# Side-chain replacements in a minibinder against a NifX-family protein

The target was a predicted Fe-Mo cluster-binding protein of the NifX family, from Eubacteriales: MANDIYRVAVASSDGIVVNSHFGRAGKFYIYQISEEEELKLIEERKVVPVCEGGNHNDEKLNENLNRLKDCDFILASRIGDGAAFAASKKGIEGFEIPGIIEESILQLLKYIKLKKLFE

The starting design was an 80-residue minibinder: SFVRIFRRAEKRVLAEHPSAPMLLFQIQEEVIERLRADPGASPEELLREVGERRAGDDPRLRRAFADFYRLYREEARAAQ

The two are predicted to dock like this:
Amino acid sequence: MANDIYRVAVASSDGIVVNSHFGRAGKFYIYQISEEEELKLIEERKVVPVCEGGNHNDEKLNENLNRLKDCDFILASRIGDGAAFAASKKGIEGFEIPGIIEESILQLLKYIKLKKLFE
Amino acid sequence: SFVRIFRRAEKRVLAEHPSAPMLLFQIQEEVIERLRADPGASPEELLREVGERRAGDDPRLRRAFADFYRLYREEARAAQ
Repeated sequence: MANDIYRVAVASSDGIVVNSHFGRAGKFYIYQISEEEELKLIEERKVVPVCEGGNHNDEKLNENLNRLKDCDFILASRIGDGAAFAASKKGIEGFEIPGIIEESILQLLKYIKLKKLFE
Repeated sequence: SFVRIFRRAEKRVLAEHPSAPMLLFQIQEEVIERLRADPGASPEELLREVGERRAGDDPRLRRAFADFYRLYREEARAAQ
């Protein structure tokens, strides 16, 4: 079988847990991951939070998504339907999987593998 | 079967609730585990019980599951 490789942007304040709401995140940890469950941290990518002062900013949302356009998935503790829609239009699927980053990524891989079985 | 009906309802609900795919995936996994342990259990009743518990007190997730559950029942009846 071909080995698929994915890039995942993880909304995290500490690089340990998926603990950030997508709109309030100031940093994303970019992981390269494989279906063999190999995980490699590639980059810490700083961003300006989309929801400054409690207000949504569509321009900031699009800017942050464009800065994540190299990623296949976003992991956050929360991601609103509006942000999830916008991400999907750019080919980025958003997931709410709070927890230890490594464990959350393994759960994402389980989802990916199951969905491929039924394609 | 449960999985086929689940997938049909899932496609419909995610068009309206794109933030819910992991919730629905986790619900599906637990219901499948419960059905393997008790093959005589009602898939529909297990789905309601598991889904309500996993959605918890979050109004957004409760709405997503409520919409999903309604669509599941529609698809289940259409499959008879």

The target site combined a loop and helix spanning R78 to F85, a stretch from E93 to I97 that was mostly strand, and a helical face carrying Q107, K110, Y111, L114, K115 and F118. The binder's second helix lay across it, flanked by contacts from the first and fourth helices.

All structures and binding outcomes described here were computed by a predictive model rather than measured. Each round altered the parent, the best binder so far, which was retained unless a variant surpassed it.

## Round 1: E10->S/Q28->V

In the binder's first helix, E10 formed a salt bridge with target K115, while Q28 in its second helix grazed target L114. The variant was predicted to bind far more loosely than the parent. No reliable complex emerged, although the lost charge pair may have contributed.

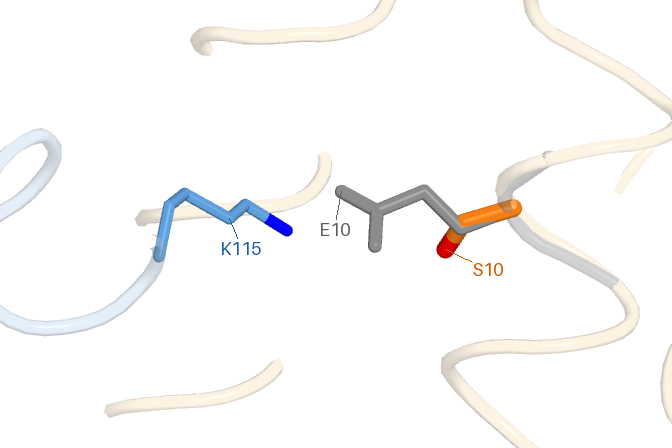
E10->S near target K115, superposed on the parent's pose, with the old side chain gray, the new one orange and the target blue. Throughout, dashed lines are the polar contacts of just the one model drawn; the text counts only contacts that most of the models share.

## Round 2: S19->K/E29->Y

In the binder's second helix, S19 rested against target I79 and hydrogen-bonded to target D81, and E29 paired with target K110. These replacements pushed predicted binding sharply downward. The pose became uncertain; lysine perhaps fitted poorly where a short polar side chain had sat.

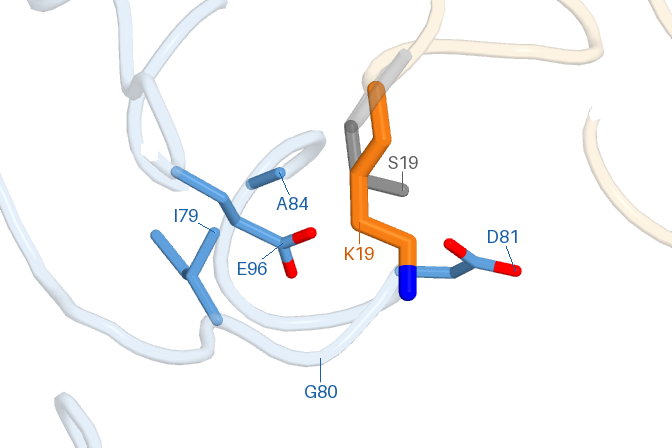
S19->K beside target I79, G80, D81, A84 and E96.

## Round 3: E10->T/A15->T/E29->K

Binder E10 and E29 paired with target K115 and K110, and binder A15 brushed target F85. The replacements greatly weakened modelled binding. No dependable pose remained, plausibly because both salt bridges were removed and a positive charge was introduced near target K110.

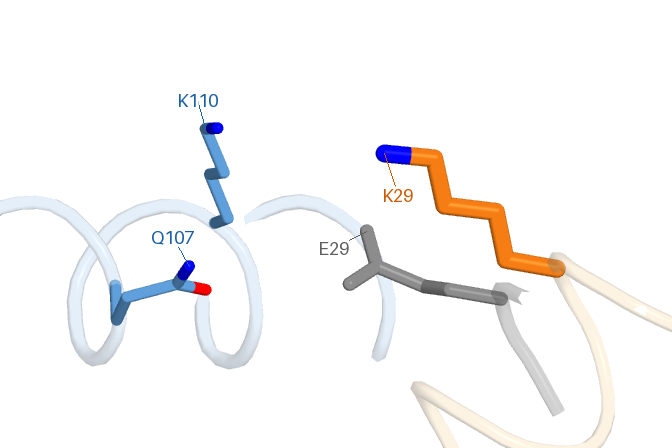
E29->K beside target Q107 and K110.

## Round 4: P21->N/Y72->F

P21, in the binder's second helix, lay against target F95, whereas Y72 in its fourth made no lasting target contact. With both replacements, the binder was predicted to bind far more avidly, and it became the parent. Its N21 hydrogen-bonded to target E93 and the G94 backbone while contacting target F95 and Y111. An amide probably suited the strand's exposed polar groups, although neither replacement was tested alone.

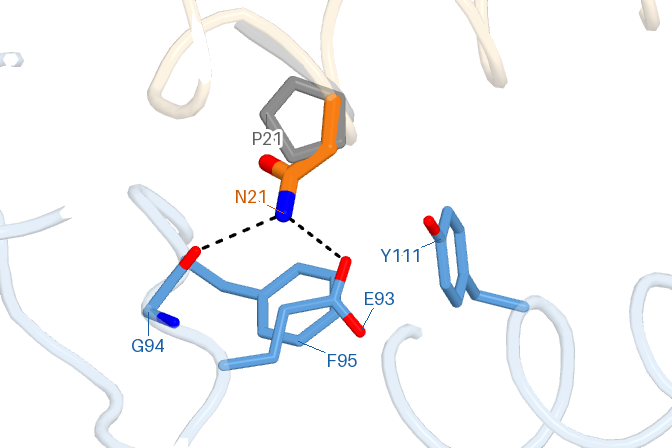
P21->N among target E93, G94, F95 and Y111.

## Round 5: E10->Q/H17->K/N21->R

Binder E10 paired with target K115, the binder's loop residue H17 grazed target D81, and its N21 bonded to the target strand. Binding was predicted to be much looser than the parent's. Binder K17 contacted target D81, but binder Q10 disengaged. Binder R21 paired with target E93 without bonding to G94, suggesting that new charged contacts could not offset those lost.

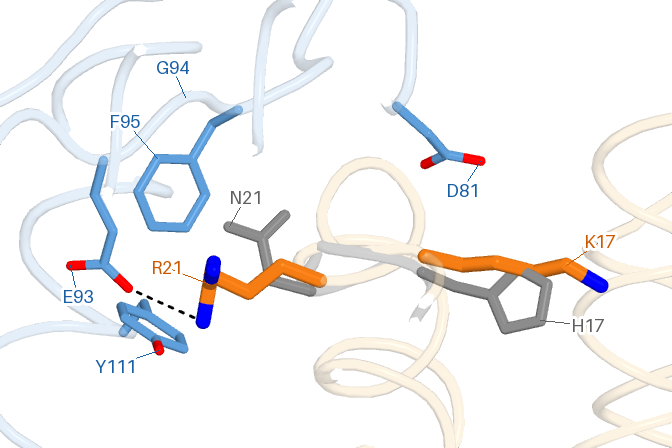
N21->R/H17->K near target D81, E93, G94, F95 and Y111.

## Round 6: N21->S/F25->I

Binder N21 bonded to the strand, and F25, a helical turn later, nestled among target K110, Y111 and L114. The pair drove computed binding steeply down. No pose was trustworthy; the smaller side chains may have fallen short of their partners.

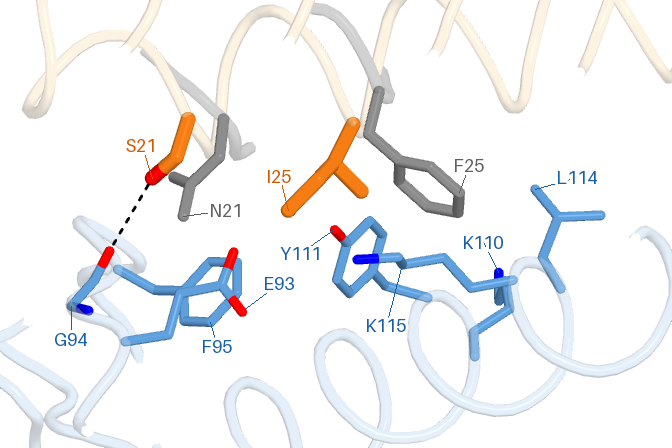
N21->S/F25->I near target E93, G94, F95, K110, Y111 and L114.

## Round 7: E10->W/S19->N/Q26->Y

Binder E10 paired with target K115, binder S19 engaged target I79 and D81, and binder Q26 skimmed target Q107. These replacements markedly weakened predicted binding. Binder W10 met target Y111, L114 and F118, binder N19 bonded to target I79 and D81, and binder Y26 remained peripheral. The salt bridges to target K110 and K115 disappeared, possibly outweighing the added packing.

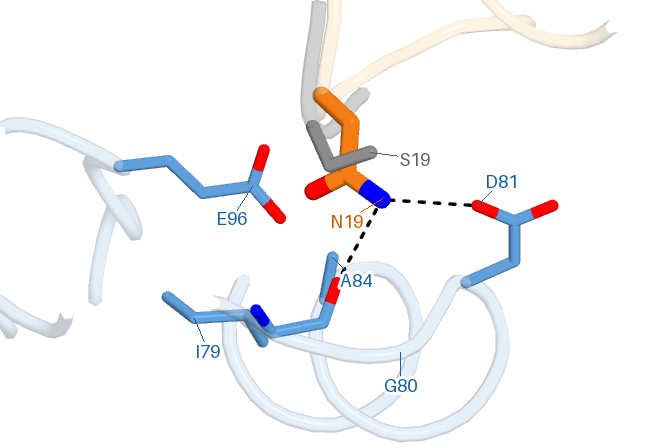
S19->N beside target I79, G80, D81, A84 and E96.

## Round 8: E16->M/H17->L/R60->M

Binder E16 and H17 lightly touched target D81. R60, in the binder's fourth helix, paired with target E96 despite lying near the like-charged target R78. The variant was expected to bind far less avidly. All three new side chains made only glancing contacts, and binder P18 and S19 lost interactions. The arginine's salt bridge may have been worth the nearby repulsion.

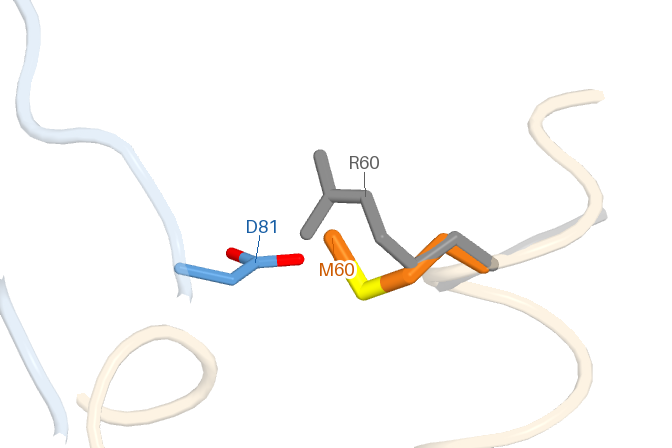
R60->M near target D81, with the parent superposed on the variant's pose.

## Round 9: V3->Y/P18->I

Binder V3 touched target F118, and binder P18 sat against target D81, A84 and F85. Predicted binding was about level with the parent's, so the parent was kept. Both positions retained their partners, suggesting some tolerance. New hydrogen bonds to target I79 and D81 perhaps balanced binder N21's lost contacts with target E93 and Y111.

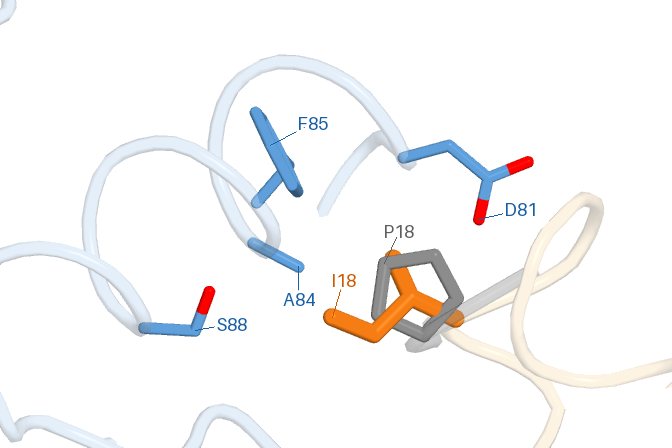
P18->I against target D81, A84, F85 and S88.

## Round 10: N21->W/F25->M/R60->N

Binder N21 and R60 engaged the target strand, and binder F25 the helical face. Replacing them sent modelled binding far lower. No convincing complex formed, perhaps because hydrogen bonding, aromatic packing and a salt bridge were disturbed together.

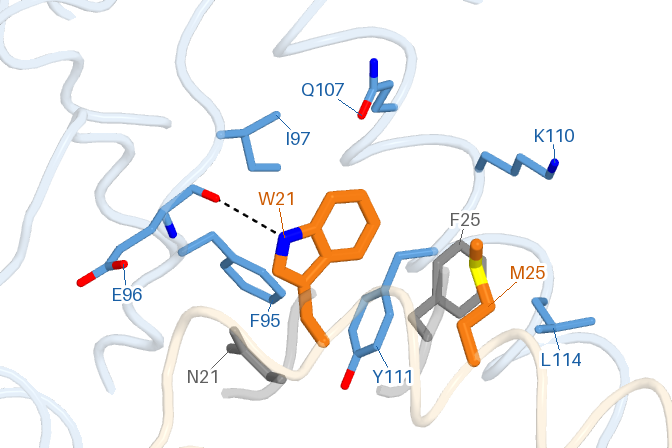
N21->W/F25->M near target F95, E96, I97, K110, Y111 and L114.

## Round 11: R7->P/M22->G/D58->S

Binder R7 touched target F118, binder M22 lay on target F95, I97 and Y111, and the binder's loop residue D58 paired with target R78. The replacements severely weakened predicted binding. The pose was unresolved. Proline and glycine could have destabilized their helices, compounding the loss of packing and charge.

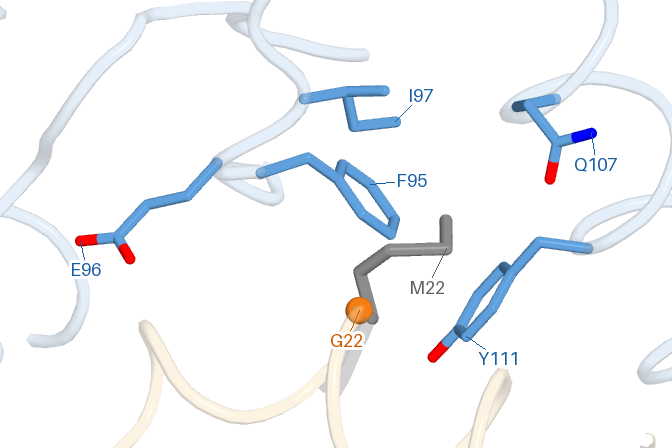
M22->G near target F95, I97, Q107 and Y111, superposed on the parent's pose.

## Round 12: R7->L/M22->F/L61->G

Binder R7 contacted target F118, binder M22 covered target F95, I97 and Y111, and binder L61 scarcely reached target E96. With these replacements, the binder was predicted to bind more avidly, and all three were carried forward. Binder L7 lay against target F118, binder F22 met target I97 and Q107, and binder G61 had no stable contact. Binder S19 and R60 gained hydrogen bonds to the target I79 backbone. Better nonpolar fit may have helped, but the contributions were not separated.

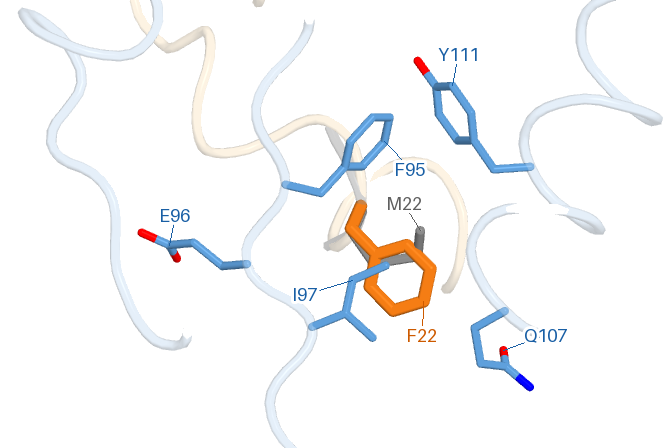
M22->F among target F95, E96, I97, Q107 and Y111.

## Round 13: A15->W/P18->R/F25->M

Binder A15 grazed target F85, binder P18 rested on the same target helix, and binder F25 contacted target K110, Y111 and L114. Computed binding was much looser than the parent's. Binder W15 reached target F85, binder R18 traded that contact for target S88, and binder M25 missed target K110. The absent aromatic ring was one possible cause.

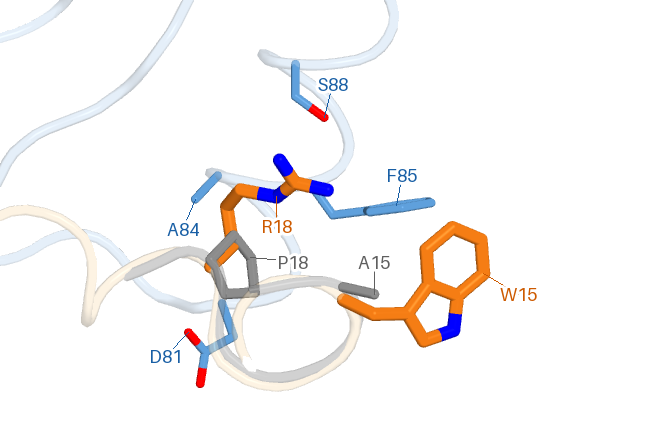
P18->R/A15->W beside target D81, A84, F85 and S88.

## Round 14: N21->F/F25->L

Binder N21 hydrogen-bonded to target E93 and G94, while binder F25 covered the helical face. The pair pushed predicted binding far downward. The binder could not be reliably placed; plausibly, phenylalanine could not replace the amide's bonds, nor leucine the flat ring.

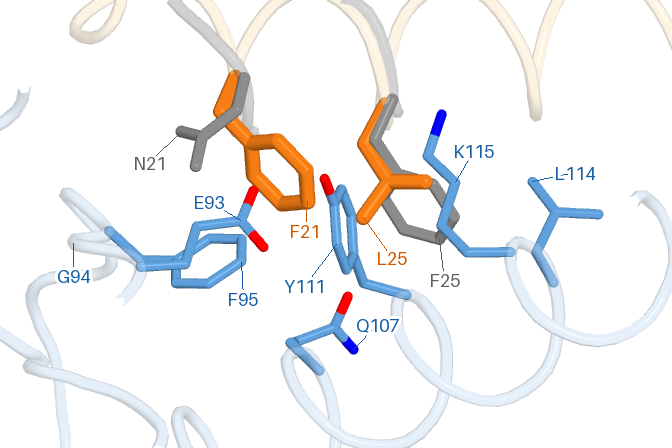
N21->F/F25->L near target E93, G94, F95, Y111 and L114, superposed on the parent's pose.

## Round 15: S19->L/F25->W

Binder S19 hydrogen-bonded to target I79 and D81, and binder F25 lay among target K110, Y111 and L114. The replacements greatly reduced modelled affinity. Tryptophan kept the same partners, whereas leucine touched target I79, A84 and E96 without hydrogen bonds. Binder R60 gained a salt bridge to target D81, but binder D58 lost its own to target R78. The missing polar contacts offered a likely explanation.

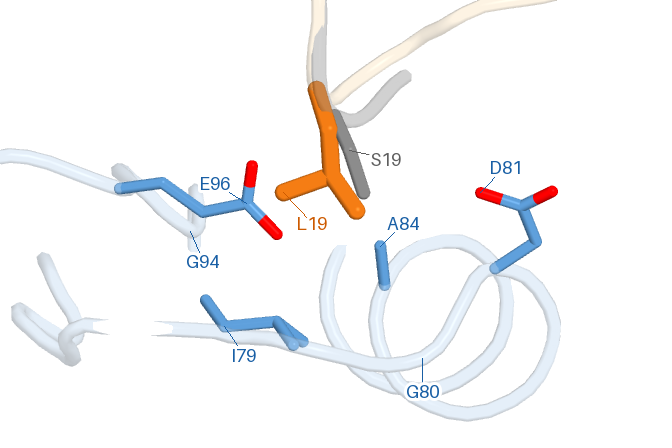
S19->L beside target I79, G80, D81, A84 and E96.

## Round 16: A15->R/E29->L

Binder A15 brushed target F85, and binder E29 no longer made a consistent target contact. The variant was expected to bind more avidly and became the parent. Binder R15 remained marginal, but binder L29 met target L114 and binder Q28 settled against target F118. Leucine probably extended the nonpolar interface, although arginine may also have contributed.

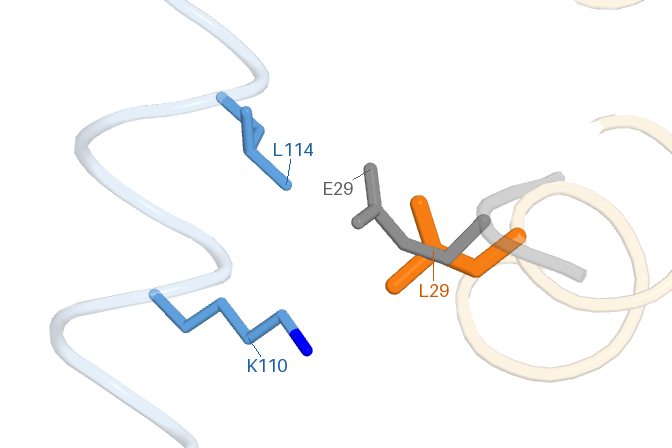
E29->L beside target K110 and L114.

## Round 17: L7->F/F25->D

Binder L7 touched target F118, and binder F25 contacted target K110, Y111 and L114. The variant was predicted to bind far more loosely than the parent. It lacked a credible pose, perhaps because burying aspartate against a largely nonpolar surface was costly.

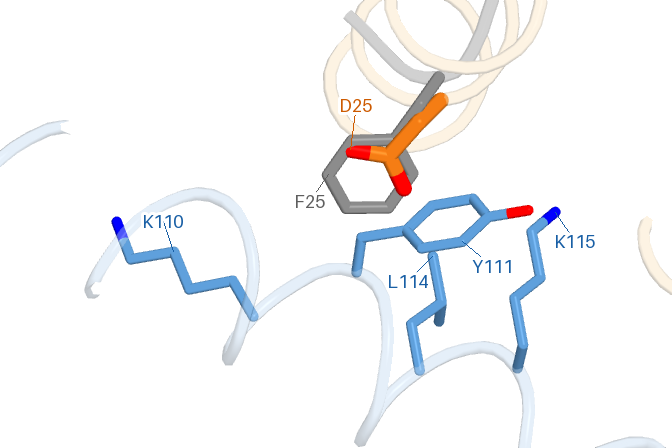
F25->D near target K110, Y111, L114 and K115.

## The final design and the target's preferences

The best design came from round 16 and was predicted to bind far better than the start. It carried R7->L/A15->R/P21->N/M22->F/E29->L/L61->G/Y72->F.

Its sequence was: SFVRIFLRAEKRVLREHPSANFLLFQIQLEVIERLRADPGASPEELLREVGERRAGDDPRGRRAFADFYRLFREEARAAQ

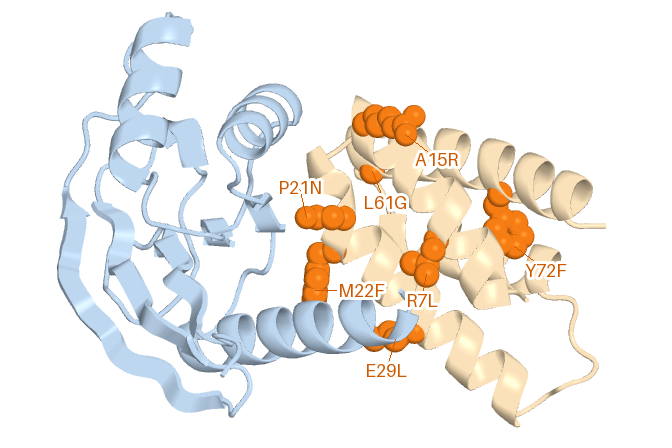
The final complex, with the target pale blue, the binder pale orange and side chains that differ from the start as orange spheres.

Because replacements always came in groups, preferences at single positions remained inferences. The predictions favored short polar side chains early in the binder's second helix: S19 for target I79, G80 and D81, and N21 for target E93 and G94. Around these they favored nonpolar packing, with binder P18 (or isoleucine) on target A84 and F85, binder F22 on target F95 and I97, binder F25 on target K110, Y111 and L114, and binder L29 on target L114. At the margins, binder V3, L7 and Q28 gathered around target F118, while binder E10, D58 and R60 paired with target K115, R78 and E96, respectively.

The predictions disfavored variants that enlarged binder S19, replaced its N21 or F25, removed those three salt bridges, or put proline and glycine at its helical contact positions 7 and 22.